Researcher: The target is a bacterial DUF2190 domain-containing protein, with this sequence: MTALTEDKQIELQDGVEKAFPVAASQKIFGGALACVNAAGYALEGSDTAALIFQGIAMNQKDNSSGANGDLDVVIRRKGLVKVILDTAITQANVGDKVYLVDDQTVDVVGETTNDILCGVIVGYIDSTHAWIDIEPAVNQAS

The starting minibinder is: SLRAFNDLRNAWYQRNRDLPGARRMHRFLHRLIRRAKRSPRIQRYFAENPDGPQRMLQAAIAFFAQFDEDLNDEHVEEFVRRFFQ

Folding the sequences together gives this model.
Amino acid sequence: MTALTEDKQIELQDGVEKAFPVAASQKIFGGALACVNAAGYALEGSDTAALIFQGIAMNQKDNSSGANGDLDVVIRRKGLVKVILDTAITQANVGDKVYLVDDQTVDVVGETTNDILCGVIVGYIDSTHAWIDIEPAVNQAS
Amino acid sequence: SLRAFNDLRNAWYQRNRDLPGARRMHRFLHRLIRRAKRSPRIQRYFAENPDGPQRMLQAAIAFFAQFDEDLNDEHVEEFVRRFFQ
């Protein structure tokens, strides 16, 4: 039994941003839709098996010559981000889930291979651009 | 298989991501995969030819090199037509 019997000093973060160790040999651009791989190291988002969406990379981190965890990247886990849609959309697609194609491009249901959720469309811009809310995808990661 | 072709697409992008047009190529291959998901002919070709995904990737790179703009679904249809002649 390890329940508390006295007050504990709590280490706390607001959870909007979190630093993640970067995968070996990877370069991540600022503004990228970003994932962790099966080992828990950060890399650019793509339609690749076993990736888990984490949010938006806040700055470029170039681990091209490094080992796992040689650098950290700060990932923002909340917000609306403008993305490219590979299937043409309309205003009627507001509310639809979107899935990773690459680190700035998403697609609608049925159009990706690994179906890695990265957001919900909340704003129509034009037939190939939308605002997505990433928080639902971050909260449903795995 | 389609999974094998998608793995080749991602591997190509990782190797070439700093090159001009790499993102356009990555999106073109994504569109080609979408087309292949609705193509019994492409699926059969991949099932009957173990090197088929690699051969299609190589042909797609050569086709893509002819353009300096984003390719759309009509380009995908033309590519498929040329690939199977």

Modeller: All structures and outcomes here come from computation, not experiment.

Researcher: Take tyrosine 13 to glycine with arginine 31 to aspartate. The binder's Tyr13, in helix 1, grazes the target's Glu44, while Arg31, in helix 2, hydrogen-bonds to the target's Asp86 backbone. Do these edits weaken the hold?

Modeller: Yes, the predicted hold is far weaker, with no reliable placement on the target. Glycine may destabilize the helix, and aspartate may repel Asp86, but their effects can't be separated. The starting design remains the template, meaning the best design so far.

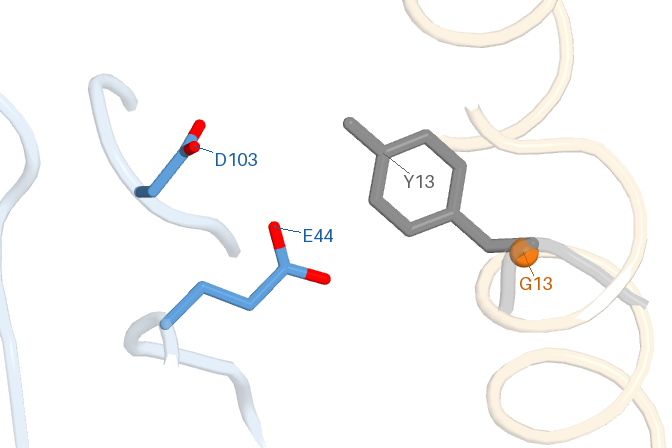
Tyrosine 13 to glycine, overlaid on the earlier pose near Glu44 and Asp103, with the old side chain gray, the new residue orange and target residues blue. These views use one predicted model apiece and draw its polar contacts as dashes; the description keeps to bonds found in a majority of the models.

Researcher: Arg23, in binder helix 2, forms a salt bridge with the target's Asp103. Does arginine 23 to tryptophan hurt binding?

Modeller: No, it is predicted to help, and this variant becomes the template. Trp23 rests against the target's Ile84 and Gln104 and hydrogen-bonds to Asp102. Its broad ring probably suits this partly nonpolar patch while still offering a hydrogen-bond donor. Elsewhere, binder Arg27 gains a salt bridge to target Asp86, and binder Arg17 loses its bond to the target's Lys27 backbone.

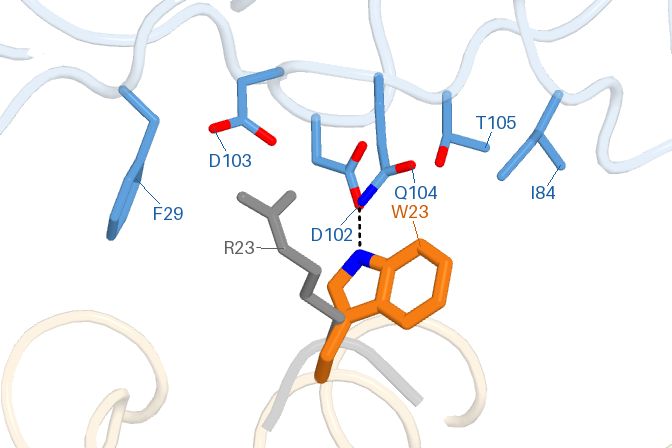
Arginine 23 to tryptophan, with target Ile84, Asp102, Asp103 and Gln104.

Researcher: Lys37, also in helix 2, hydrogen-bonds to the backbone of target Gly110 and Thr112. Is the lysine 37 to arginine variant better, worse or the same?

Modeller: About the same in the predictions, so the template stays. Arg37 bonds to the backbone of Glu111 and Thr112, and to Thr113. It seems to trade one way of gripping this loop for another.

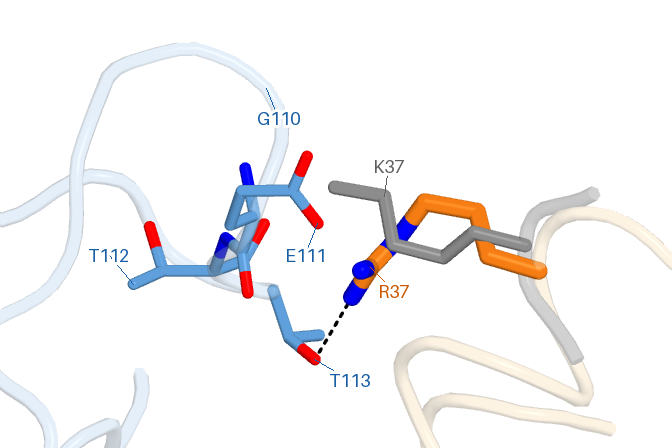
Lysine 37 to arginine, beside target Gly110 through Thr113.

Researcher: The binder's neighboring Arg38 makes a salt bridge with target Glu111. With arginine 38 to alanine, would it hold more firmly?

Modeller: No, less firmly by prediction, and the edit is dropped. The binding position becomes uncertain, plausibly because alanine has neither the charge nor the reach to pair with Glu111.

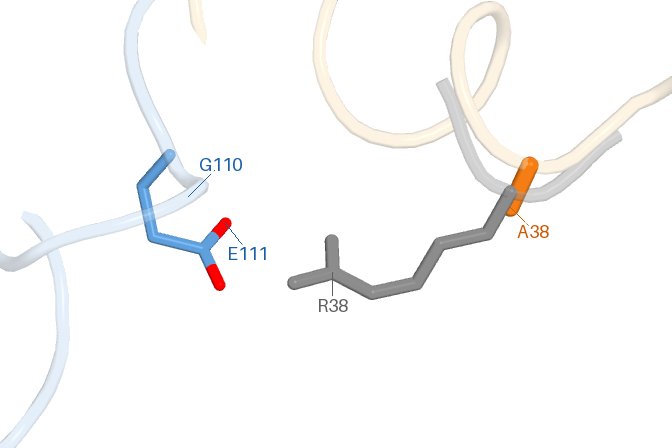
Arginine 38 to alanine, with target Gly110 and Glu111.

Researcher: In binder helix 1, Asn10 hydrogen-bonds to target Thr48 and the Asp47 backbone. Does asparagine 10 to phenylalanine raise, lower or preserve binding?

Modeller: It sharply lowers predicted binding and leaves no trustworthy pose, so the template stands. The bulky ring cannot make those hydrogen bonds and may crowd this polar loop.

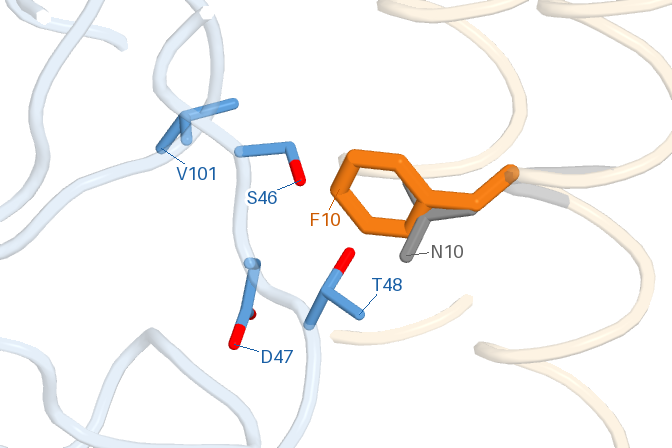
Asparagine 10 to phenylalanine, overlaid on the earlier pose near target Ser46, Asp47 and Thr48.

Researcher: Consider arginine 9 to tyrosine with arginine 34 to lysine. Arg9, in binder helix 1, brushes target Asp47 and Val101. Arg34, in helix 2, hydrogen-bonds to Thr87 and the Asp86 backbone, pairs with Asp107 and leans on Glu111. Do these edits improve binding?

Modeller: Yes, the predicted gain is large, and both enter the template. Tyr9 has no lasting target contact. Lys34 forms salt bridges with Asp86 and Asp107 while keeping the Thr87 and Glu111 contacts. Its compact charged tip may fit better between the aspartates, though neither edit can be credited alone.

Elsewhere, binder Asn6 gains a hydrogen bond to Thr113, His26 settles against Val101, and Arg31 against Asp86. Binder Asn10 and Gln14 lose their bonds to Thr48 and Glu44, respectively.

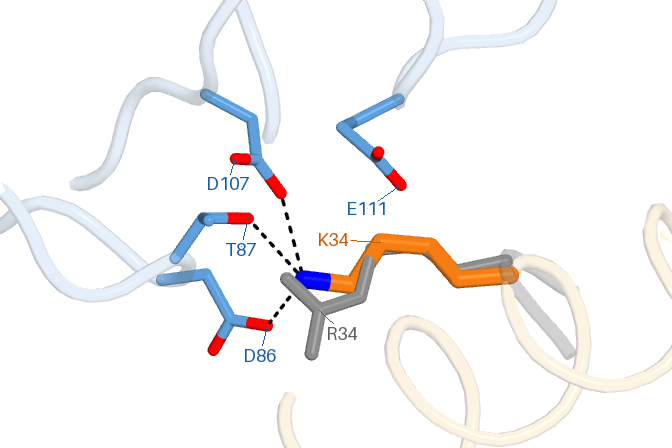
Arginine 34 to lysine, among target Asp86, Thr87, Asp107 and Glu111.

Researcher: With binder Lys34 now bridging those target aspartates, does lysine 34 to tyrosine reduce the hold?

Modeller: Yes, the modelled hold is greatly reduced, with no dependable pose, and lysine stays. This acidic cluster accommodates lysine or arginine, so it likely needs a positive charge, which tyrosine's rigid, neutral ring lacks.

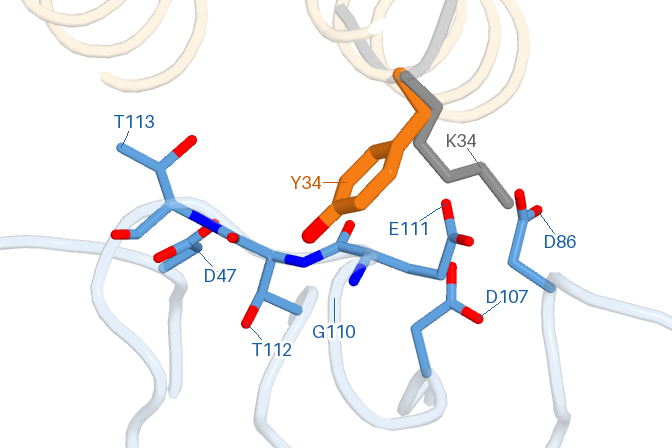
Lysine 34 to tyrosine, overlaid on the earlier pose near target Asp86, Asp107 and Glu111.

Researcher: Arg17, in a binder loop, now pairs with target Glu44, lies against Lys27 and bonds to its backbone. Binder Arg31 rests on Asp86 and forms a salt bridge with it. Does arginine 17 to tyrosine with arginine 31 to methionine hurt binding?

Modeller: Yes, it badly hurts predicted binding, and neither edit is kept. No convincing complex emerges. Each edit removes a positive partner for an acidic target residue, so either or both could be responsible.

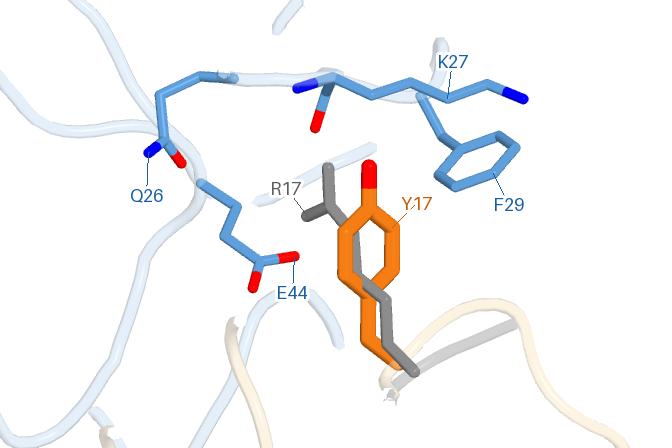
Arginine 17 to tyrosine, overlaid on the earlier pose near target Lys27, Phe29 and Glu44.

Researcher: Binder Trp23 covers target Ile84 and Gln104 and bonds to Asp102. How does tryptophan 23 to methionine compare with the template?

Modeller: It is predicted to be far worse, with no well-defined placement, so tryptophan stays. Greasiness alone seems insufficient. Methionine lacks the flat surface and the hydrogen-bond donor that tryptophan provides, and arginine offers in part.

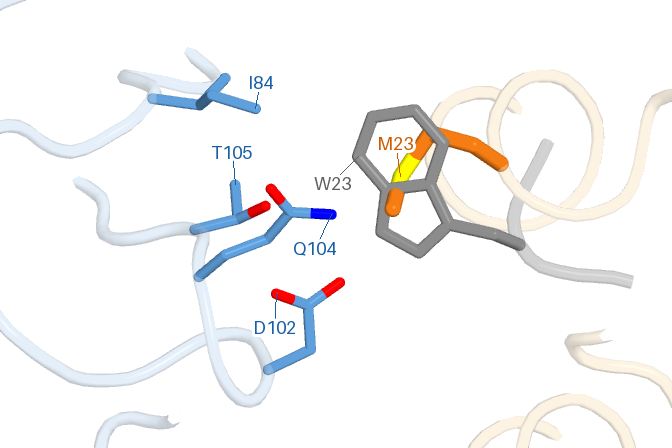
Tryptophan 23 to methionine, with target Ile84, Asp102 and Gln104.

Researcher: In the current template, binder Lys37 hydrogen-bonds only to the target's Thr112 backbone. Would lysine 37 to arginine give a firmer hold here?

Modeller: Yes, a firmer one is predicted, and Arg37 joins the template. It bonds to Thr113 and the backbone of Glu111 and Thr112, and nestles against Thr112. Binder Lys34 gains a bond to the Asp86 backbone, while Arg31 no longer packs against that residue.

This edit was neutral before positions 9 and 34 changed. Lysine has since lost its Gly110 bond, so arginine's forked, donor-rich tip may now have more to add.

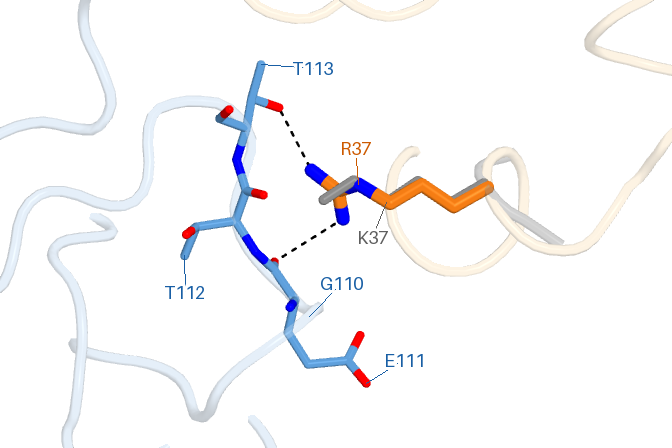
Lysine 37 to arginine, alongside target Glu111, Thr112 and Thr113.

Researcher: Arg3, in binder helix 1, hydrogen-bonds to target Asn114, while Gln54, in helix 4, makes no consistent target contact. What does arginine 3 to asparagine with glutamine 54 to glycine do to binding?

Modeller: It lowers predicted binding greatly, and both are discarded. Asn3 only skims Thr113, and Gly54 stays out of contact. Binder His26 and Arg27 also lose their packing on Val101 and Thr105, respectively. Asparagine may be too short to reach Asn114, or glycine may loosen the fold.

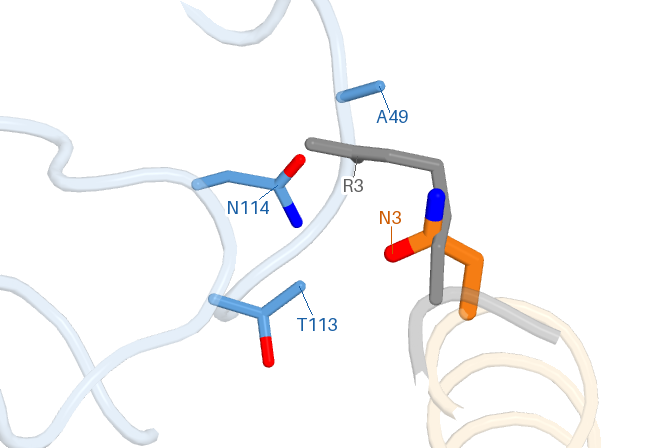
Arginine 3 to asparagine, with target Thr113 and Asn114.

Researcher: Binder Tyr13 still just grazes target Glu44. Does tyrosine 13 to phenylalanine improve binding?

Modeller: No, predicted binding is much worse and the pose is uncertain, so tyrosine stays. Only a hydroxyl is removed, as it also was with glycine. That group may matter, but such a light contact doesn't explain so large a loss.

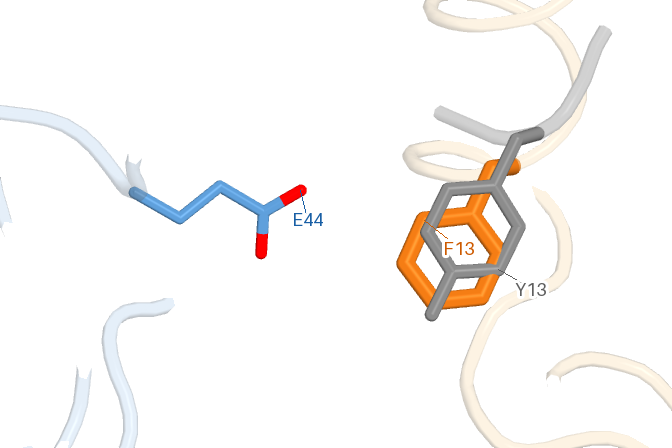
Tyrosine 13 to phenylalanine, near target Glu44.

Researcher: Binder Arg38 retains its salt bridge to target Glu111. Does arginine 38 to lysine weaken the hold?

Modeller: Yes, considerably, according to the prediction, and the template is unchanged. Lys38 keeps the charge but finds no stable target contact. Taken with alanine, this suggests Glu111 needs arginine's reach and broad tip.

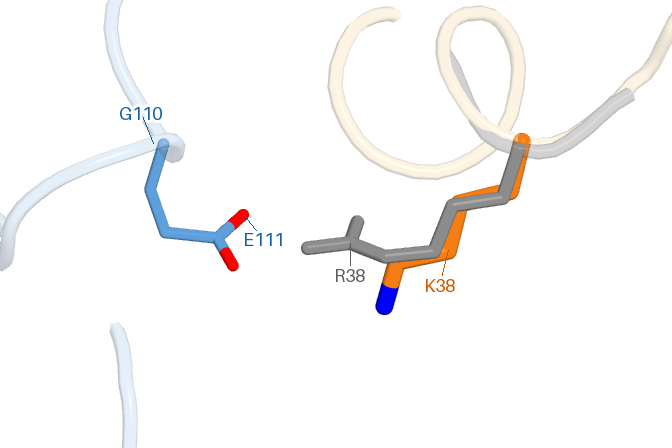
Arginine 38 to lysine, with target Gly110 and Glu111.

Researcher: Binder Asn10 now sits only lightly against target Ser46, Asp47, Thr48 and Val101. Does asparagine 10 to serine hurt binding?

Modeller: Yes, it is expected to hurt, so asparagine stays. Ser10 just brushes Asp47 and Thr48, and binder Asn6 loses its bond to the Asp47 backbone. With both serine and phenylalanine faring worse, a medium-sized polar residue seems to fit best.

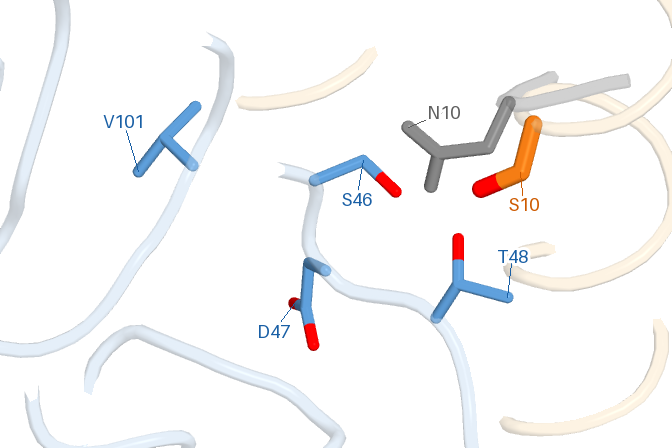
Asparagine 10 to serine, with target Ser46, Asp47, Thr48 and Val101.

Researcher: His26, in binder helix 2, lies against target Val101. Is histidine 26 to aspartate better, worse or the same?

Modeller: Far worse in the predictions, with no credible pose, and it is set aside. Aspartate probably covers the nonpolar valine poorly, and it brings negative charge near the target's Asp102.

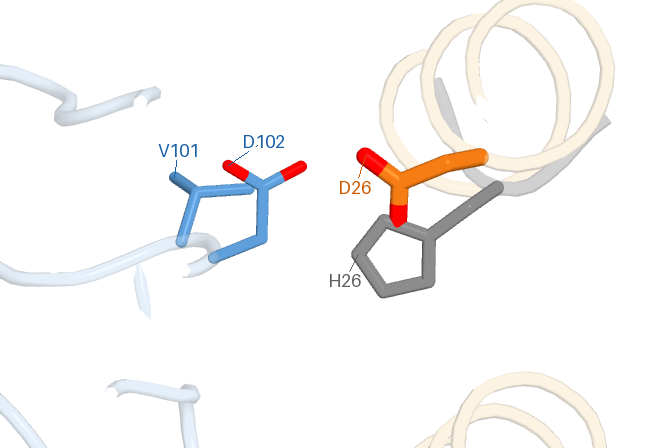
Histidine 26 to aspartate, overlaid on the earlier pose near target Val101 and Asp102.

Researcher: Asn6, in binder helix 1, hydrogen-bonds to the target's Asp47 backbone and to Thr113, which it also rests on. Would asparagine 6 to histidine hold more firmly?

Modeller: No, the computed hold is much less firm, so Asn6 stays. His6 keeps the backbone bond and presses against both residues, but loses the hydrogen bond to Thr113. Binder Arg27 also loses its packing on Thr105, and Lys34 its bond to the Asp86 backbone. The larger ring may nudge the binder out of position.

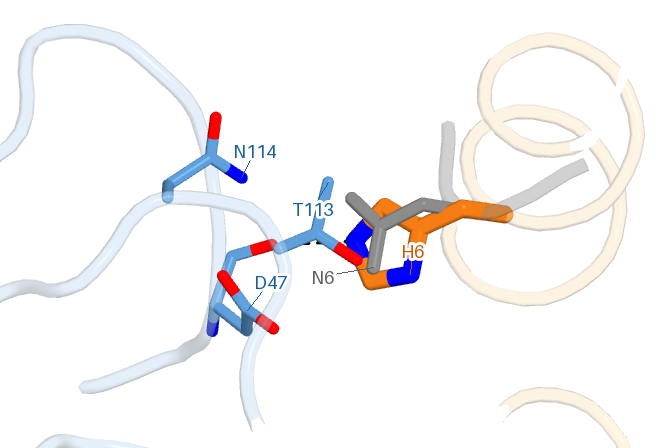
Asparagine 6 to histidine, with target Asp47, Thr113 and Asn114.

Researcher: Which design is best overall?

Modeller: The one carrying Tyr9, Trp23, Lys34 and Arg37. It has a confidently modelled interface and is predicted to bind far better than the start: SLRAFNDLYNAWYQRNRDLPGAWRMHRFLHRLIKRARRSPRIQRYFAENPDGPQRMLQAAIAFFAQFDEDLNDEHVEEFVRRFFQ

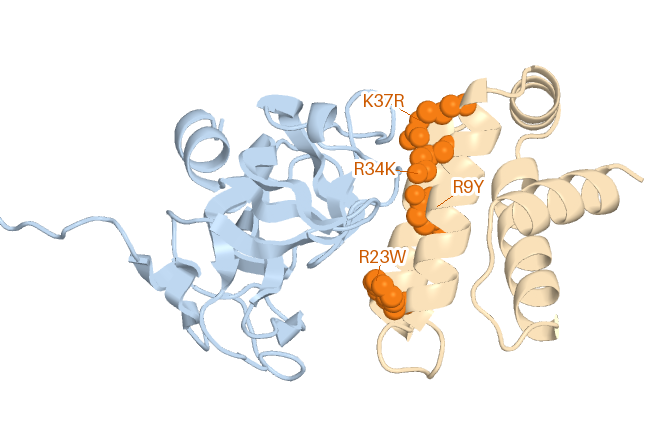
The final complex, with the target pale blue, the binder pale orange and the side chains that differ from the start as orange spheres.

Researcher: What does this target want from a binder?

Modeller: The predictions favor a positively charged helix 2 facing the target's acidic residues: Lys34 between Asp86 and Asp107, Arg38 at Glu111, and Arg37 along the Glu111 to Thr113 loop. Binder Arg27 and Arg31 also pair with Asp86, and Arg17 with Glu44 and Asp103, though no variant isolates their value.

Rings suit the less polar patch, with Trp23 on target Ile84 and His26 on Val101, which the unedited His30 also touches. In helix 1, the predictions favor asparagines at 6 and 10 beside the target's Asp47 loop, and tyrosine at 13. Arg3 reaches target Asn114, though its own contribution is uncertain, as is that of Tyr9.

They disfavor removing salt-bridge partners, placing acidic residues near the target's own, and putting rings at 6, 10 or 34. Lysine and arginine should not be treated as interchangeable, since the preference depends on the position and on the rest of the design.